Varying a nanobody against a retrotransposon gag domain

The target is the Retrotrans gag domain-containing protein of Abeliophyllum distichum.

Target sequence: MGARTRSTPKERLISIKQGRTETLRSYMDRFSKRIVEVDKISDDAALMAVLSGLRTRTRFWWSVHEDGPATYQDFLVRAKKHIGAEEATSDQENDRPDRKDSTKGKEKDLKN

Starting nanobody, numbered sequentially along the chain: QVQLQESGGGLVQAGGSLRLSCAASGRTSDRLIMGWFRQAPGKEREFVAAVIFILDMTYNADSVKGRFTISRDNAKNTVSLQMNSLKPEDTAVYYCAANLMGDDFTTLFRYWGQGTQVTVSS

Predicted structure:
């Protein structure tokens, strides 16, 4: 046992990255699961960590980099709106062949 | 300004169930997050479960996944923690914690209750 151990809570947060095919909802779910386990984290640290993990060059990525949220709370509001729009648009475009998974609209866990 | 009151703690045998409730009172405002932490004697306080209202999602610590379920009653401004398959290791003081939209966000959980004791006997 000589090790002390452990990655710090902040280290675990900054290691969470949105995958190339991962939805924003899935990324936010994984990130939020870790951040709620942290006793103390400053807004700046939370905001920096969540932004650093976003998949680059997506529509959402451009949105937050052109008009950056001032706080982590502001980021959450922006993310919720984007997730809602993406899911509503996906329902309207339900015939897109590049979607691989079910049309149940259940995106919380694992859509794909 | 916001007051949190836990209820439902007590003594229960291993394998049993208990339901905790947390009522928020005081300032009417939009809730950002509410959840539960616990602290066993001699240990650091640890996260148990939370609801992030803006995301409309719940989260559980890995140690309680599948056994504990957090739920909410927006009409009563409460969240509850259903604890099933309790183990002696779940013995702790359980604290309700919360934050509100628009409050100073220097910590994720700003408001804390007084705690309720849960004791699981073998």
């Amino acid at each position: 046992m000589g090790a002390r151990t452990r990655s710090t809570p902040k280290e675990r947060l900054i290691s969470i990255k949105q995958g190339r095919t991962e939805t924003l909802r899935s990324y936010m779910d994984r990130f939020s699961k870790r951040i709620v386990e942290v006793d103390k984290i400053s807004d700046d640290a939370a905001l920096m960590a969540v932004l650093s993990g976003l998949r680059t060059r997506t529509r959402f990525w451009w949105s937050v980099h052109e008009d950056g949220p001032a706080t982590y709370q502001d980021f959450l509001v922006r993310a919720k709106k984007h997730i809602g729009a993406e899911e509503a648009t996906s329902d309207q475009e339900n015939d897109r062949p590049d979607r691989k998974d079910s049309t149940k609209g259940k995106e919380k866990d694992l859509k794909n | 300004q916001v007051q949190l009151q836990e209820s439902g703690g007590g003594l229960v045998q291993a394998g049993g169930s208990l339901r905790l409730s947390c009522a928020a009172s005081g300032r009417t405002s939009d809730r950002l997050i509410m959840g539960w932490f616990r602290q066993a004697p001699g240990k650091e306080r640890e996260f148990v479960a939370a609801v992030i209202f803006i995301l409309d999602m719940t989260y559980n610590a890995d140690s309680v996944k599948g056994r504990f379920t957090i739920s909410r009653d927006n009409a009563k401004n409460t969240v509850s923690l259903q604890m099933n398959s309790l183990k002696p290791e779940d013995t702790a003081v359980y604290y309700c914690a919360a934050n509100l939209m628009g409050d100073d966000f220097t910590t994720l959980f700003r408001y804390w209750g007084q705690g309720t004791q849960v004791t699981v006997s073998s």

Nothing here was measured in a lab, and every structure and outcome is a computed prediction.

The first mutant combines I54R in CDR2 with L108H in CDR3, and predicted affinity decreases. In the starting design, I54 rests against the target's L76, V77 and K80, and L108 against its I35. The mutant cannot be placed reliably on the target. Both substitutions put polar groups on largely greasy surfaces, so either could be responsible. The starting design remains the incumbent.

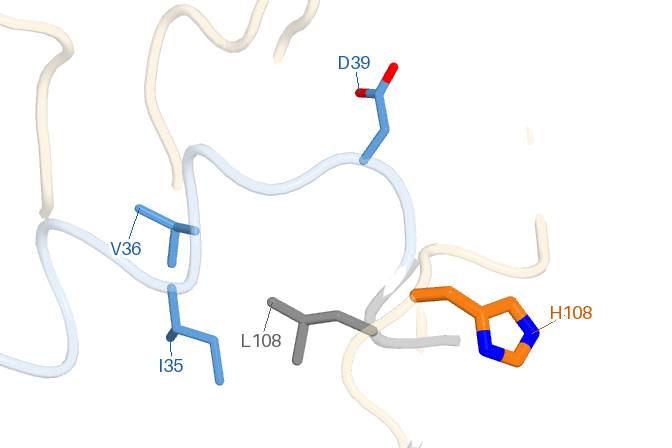
L108H near the target's I35, V36 and D39, overlaid on the earlier pose, with the old side chain gray, the new one orange and target residues blue. Each close-up shows one of several predicted models, with close polar atoms joined by dashes; the text goes by what most predictions agree on, which may be fewer bonds.

G102L with T106Y, both in CDR3, scores below the incumbent. The backbone of G102 hydrogen-bonds to the target's Q73, while T106 only grazes the target's I41 and S42. The mutant's binding mode is uncertain, though two bulkier side chains may be hard to fit into this loop.

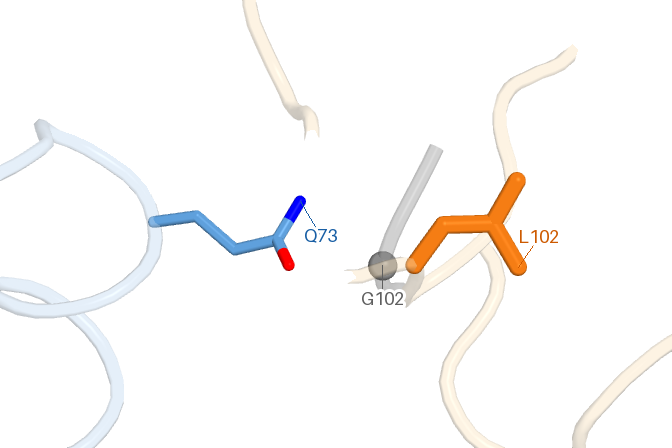
G102L beside the target's Q73, overlaid on the earlier pose.

D30N in CDR1 leaves predicted affinity about level. Neither residue makes lasting contact with the target, so the charge here seems to matter little. The binder's I52 loses its contact with target V36, at no evident net cost. The incumbent stays.

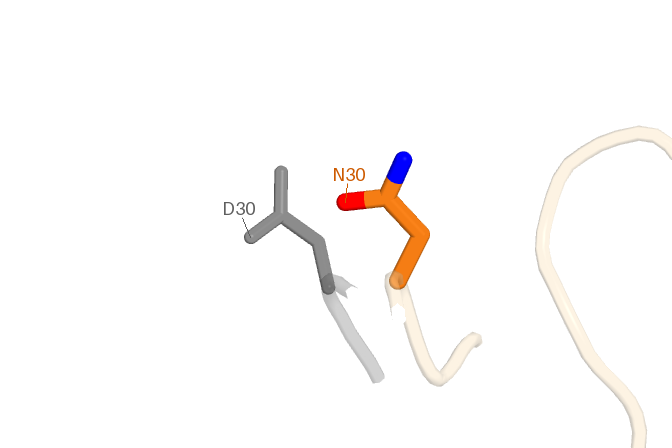
D30N, with no target residue near enough to draw.

Pairing R31I in CDR1 with M101S in CDR3 is predicted to diminish binding. R31 has no regular partner, but M101 lies against the target's Q73, and serine offers much less surface for that job. This is a plausible cause, although the pair is untested separately and the mutant has no dependable pose.

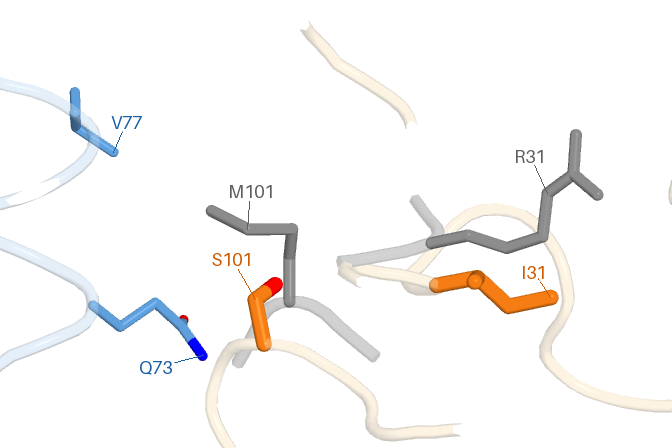
M101S and R31I with the target's Q73 and V77, overlaid on the earlier pose.

With T106N alone, predicted affinity falls and the model no longer settles on a complex. The threonine's light touch on target I41 and S42 does not explain this. Its branched side chain may help shape CDR3, which would also fit the earlier result with tyrosine.

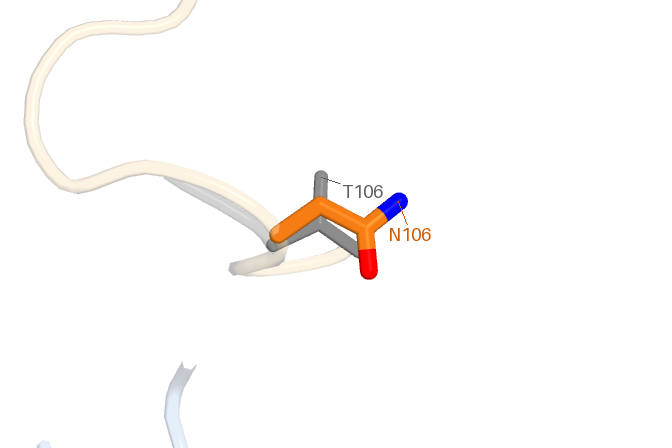
T106N, with no target residue within drawing range.

I54F together with L100T in CDR3 scores below the incumbent, and its placement is doubtful. Phenylalanine keeps position 54 hydrophobic, but a flat ring may not fit where isoleucine meets the target's L76, V77 and K80. L100 only brushes target Q73, yet a smaller, more polar residue there could also contribute.

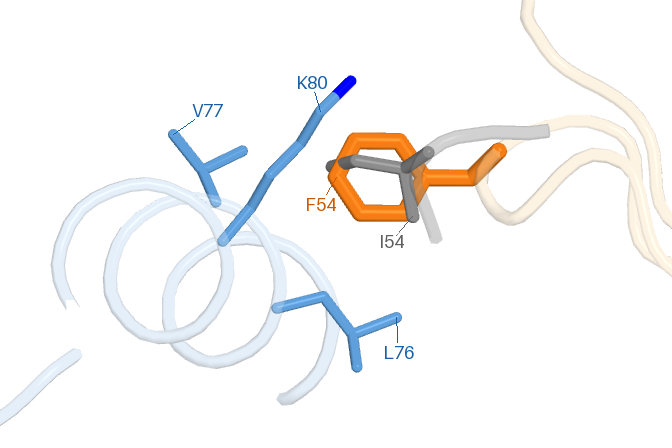
I54F by the target's L76, V77 and K80.

D104G and T107S, both in CDR3, are predicted to boost binding greatly. D104 has no stable partner, whereas the glycine lightly touches the target's D43 and Q73. T107 only skims target I41, while the serine hydrogen-bonds to the backbone of target D39. Between them, the binder's F105 gains contacts with target I41 and S42, although its A50 loses target V36.

Removing an aspartate near the acidic D43 may relieve repulsion, and smaller residues may let the loop settle closer. The credit belongs to the pair, and this mutant becomes the incumbent.

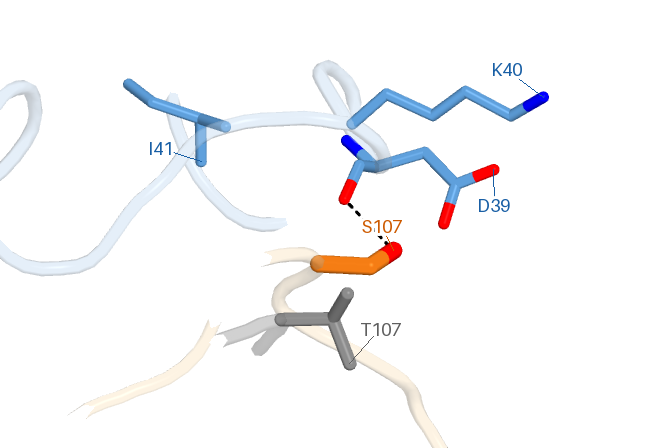
T107S beside the target's D39, K40 and I41.

I54M on its own sharply decreases predicted affinity. In the incumbent, I54 sits against the target's L76, V77 and K80, and its backbone hydrogen-bonds to K80. With methionine, no trustworthy pose emerges. Arginine and phenylalanine also appeared in losing mutants, so this helical patch seems to favor isoleucine's compact, branched shape over greasiness alone.

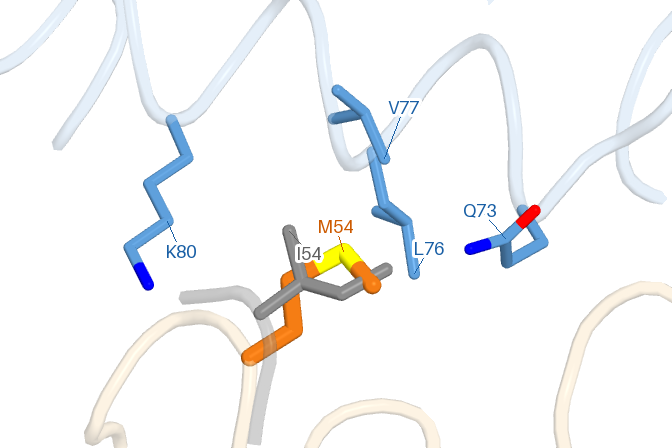
I54M with the target's Q73, L76, V77 and K80.

R31L plus I33V in CDR1 scores above the incumbent. Position 31 stays out of steady contact, and the valine gives up isoleucine's faint touch on target V36. The gains appear in CDR2, where A50 returns to target V36 and I52 reaches target S32. Meanwhile the framework's R45 comes close to the target's K40, a potentially repulsive pairing. The benefit looks indirect, perhaps from the way the loops sit together. Both substitutions carry forward.

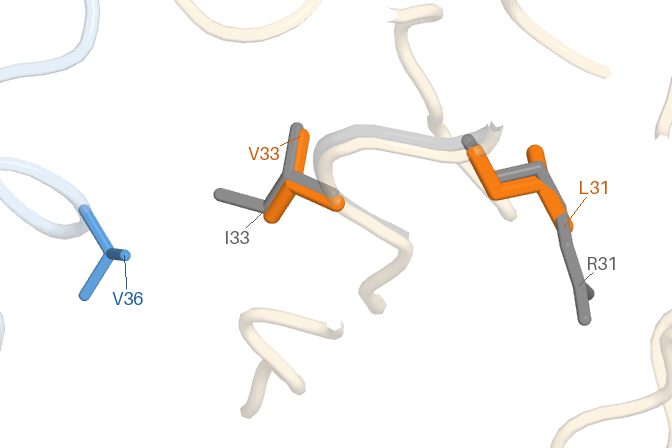
I33V and R31L, shown with the target's V36.

Predicted affinity drops steeply with L100F and F105V in CDR3. F105 spreads across the target's I41, S42, D43, Y72 and Q73, and forms a main-chain hydrogen bond with D43. Valine keeps that bond but touches only D43, and the binder's L108 loses its hydrogen bonds to target D39. A new backbone hydrogen bond from F100 to target Q73 and the end of the R45 approach to target K40 do not compensate. The missing ring at 105 is the likelier cause, since valine cannot span the same surface.

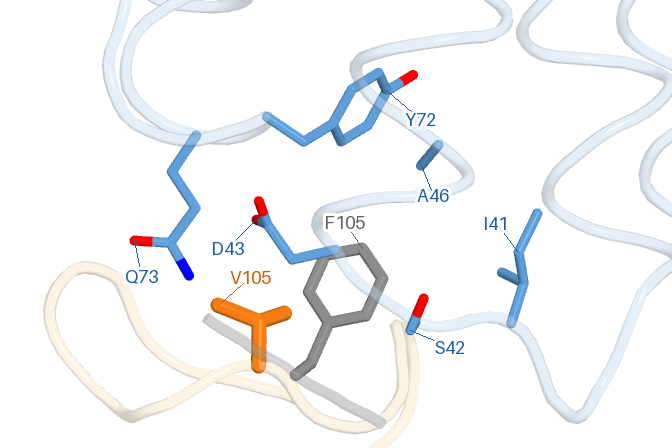
F105V among the target's I41, S42, D43, A46, Y72 and Q73.

L32K in CDR1 with L108I is predicted to diminish binding severely, leaving the pose unresolved. The binder's L32 leans on target Q73. L108 covers the target's I35, V36 and D39 while its backbone hydrogen-bonds to D39. Lysine brings a charge into a packing role, and isoleucine moves the branch point next to a bonded backbone, so either could be disruptive.

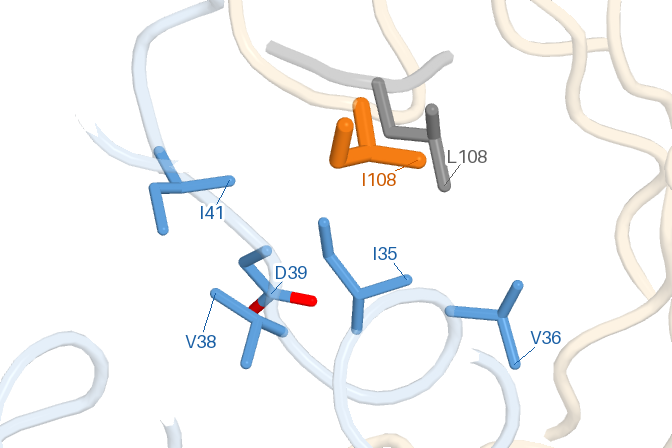
L108I near the target's I35, V36, V38, D39 and I41.

I52R in CDR2 with T106L scores far below the incumbent, without a credible placement. I52 nestles against the target's S32 and V36, where a long, charged arginine may have little room. T106 still only grazes target I41 and S42, but every mutant replacing it has fared worse, so leucine is equally suspect.

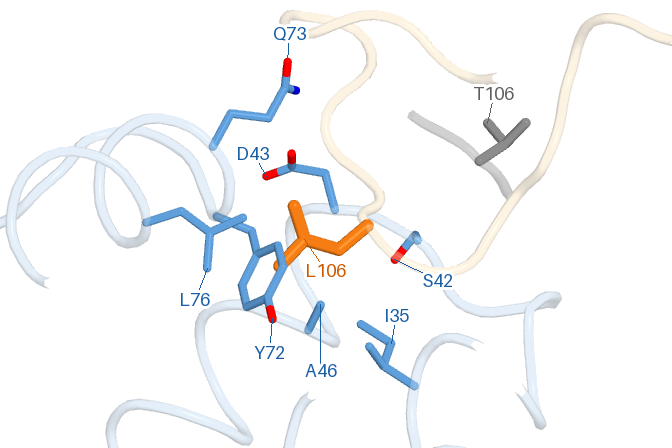
T106L with the target's I35, S42, D43, A46, Y72, Q73 and L76, overlaid on the earlier pose.

With M57S in CDR2, predicted affinity increases. Methionine touches the target's R25, serine makes no persistent contact, and the binder's Y59 loses target V36. Those losses do not explain the gain, though a small polar residue may suit this charged edge of the site better than a flexible hydrophobic one. This is the new incumbent.

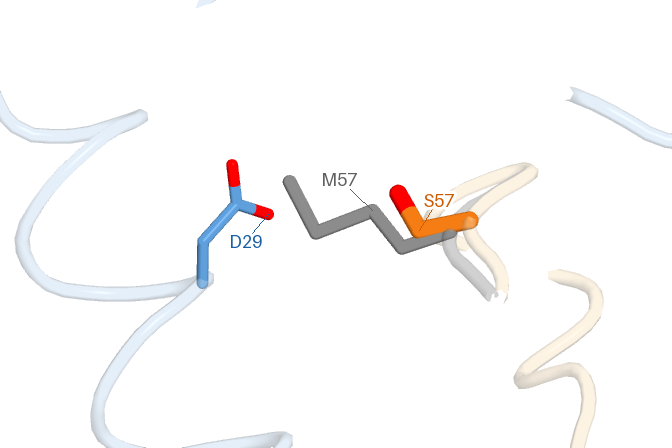
M57S near the target's D29, with the old binder overlaid on the new pose.

L100F with L108F scores about even with the incumbent. F100 only brushes target Q73, as leucine does. F108 keeps the contacts with target I35, V36 and D39, preserves the backbone hydrogen bonds and also reaches target Y72. There seems to be room for a ring, but no net reward, so neither substitution is kept. That L100F is tolerated here adds to the suspicion that F105V caused the earlier drop.

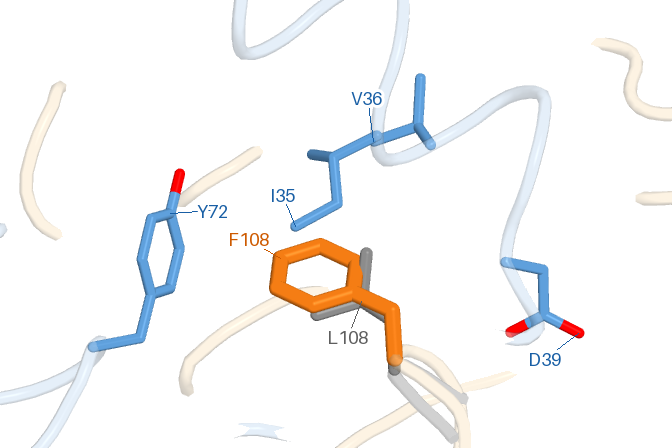
L108F against the target's I35, V36, D39 and Y72.

G102Y and S107L in CDR3 bring a large decrease in predicted affinity. Tyrosine retains the backbone hydrogen bond to target Q73 and adds a bond to target D74. Leucine presses against target K40, where serine now only skims D39, K40 and I41. The binder's I54 and Y59 also pick up target K80 and V36, respectively. However, F105 loses target S42 and Y72, and I52 loses target S32. The added bulk may shift CDR3 enough to unseat F105, outweighing the new contacts.

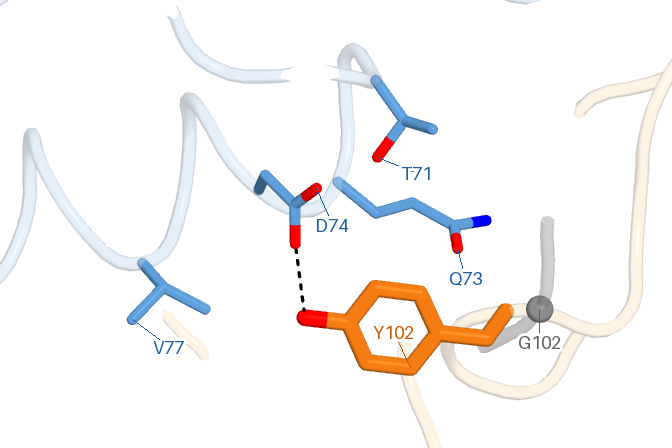
G102Y with the target's T71, Q73, D74 and V77.

L55I in CDR2 with L108Y is predicted to diminish binding. L55 rests on target L76 and hydrogen-bonds through its backbone to target K80, whereas isoleucine loses that bond and only grazes the target's S32, L76 and K80. Y108 makes the same contacts that phenylalanine did. The binder's F37 gains target D39 and L100 gains a backbone bond to target Q73, but I52 loses target S32. The loosened hold at 55 is the more visible problem, though a cost from the tyrosine hydroxyl cannot be excluded.

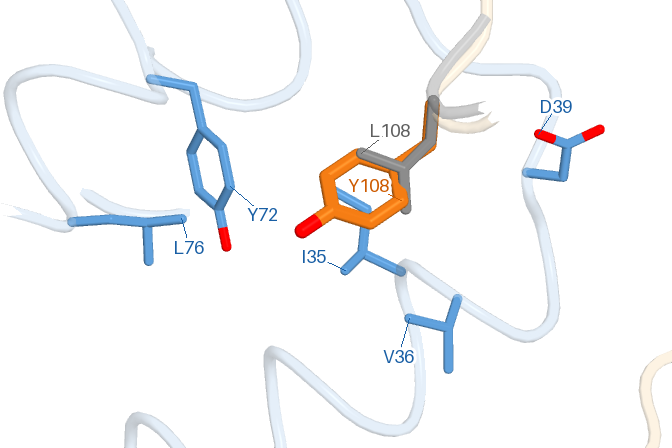
L108Y against the target's I35, V36, D39, Y72 and L76.

The best design overall carries R31L, I33V, M57S, D104G and T107S. It scores far above the starting nanobody, and its interface is predicted with confidence.

Final sequence: QVQLQESGGGLVQAGGSLRLSCAASGRTSDLLVMGWFRQAPGKEREFVAAVIFILDSTYNADSVKGRFTISRDNAKNTVSLQMNSLKPEDTAVYYCAANLMGDGFTSLFRYWGQGTQVTVSS

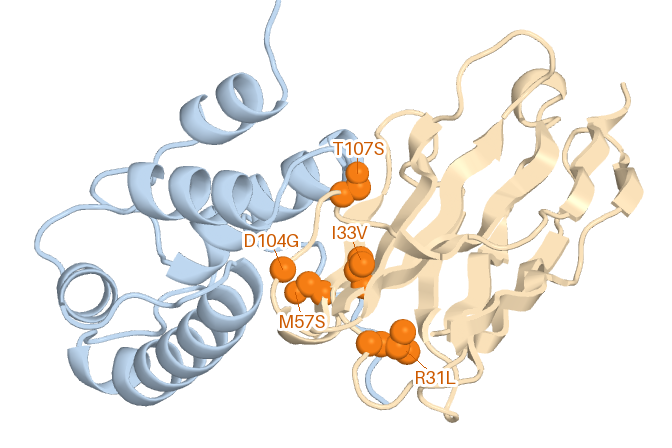
The final complex, with the target pale blue, the binder pale orange and side chains that differ from the start as orange spheres.

The predictions favor a binder that grips this target's two helices and the loop from D39 to S42 with well-fitted hydrophobic side chains and backbone hydrogen bonds. In CDR3, that means an aromatic F105 spanning target I41 to D43, Y72 and Q73, and a leucine, or perhaps phenylalanine, at 108 over target I35, V36 and D39. The binder's F109 also engages target V36 and D39, while its L32, M101 and G102 gather around target Q73.

In CDR2, the predictions favor keeping the aliphatic I54 and L55 against the target helix bearing L76, V77 and K80, and I52 against target S32 and V36. The binder's F47 and A50 also cover V36, its Y59 hydrogen-bonds to target D29, and its D62 forms a salt bridge with target K33, though these positions were never varied.

Around those anchors, small residues fare best: glycine at 102 and 104, serine at 57 and 107, and the original threonine at 106. The changes to avoid, judging partly from paired substitutions, are charged or polar residues on the hydrophobic contacts, a reshaped side chain at 54, and extra CDR3 bulk that gains peripheral contacts while loosening F105.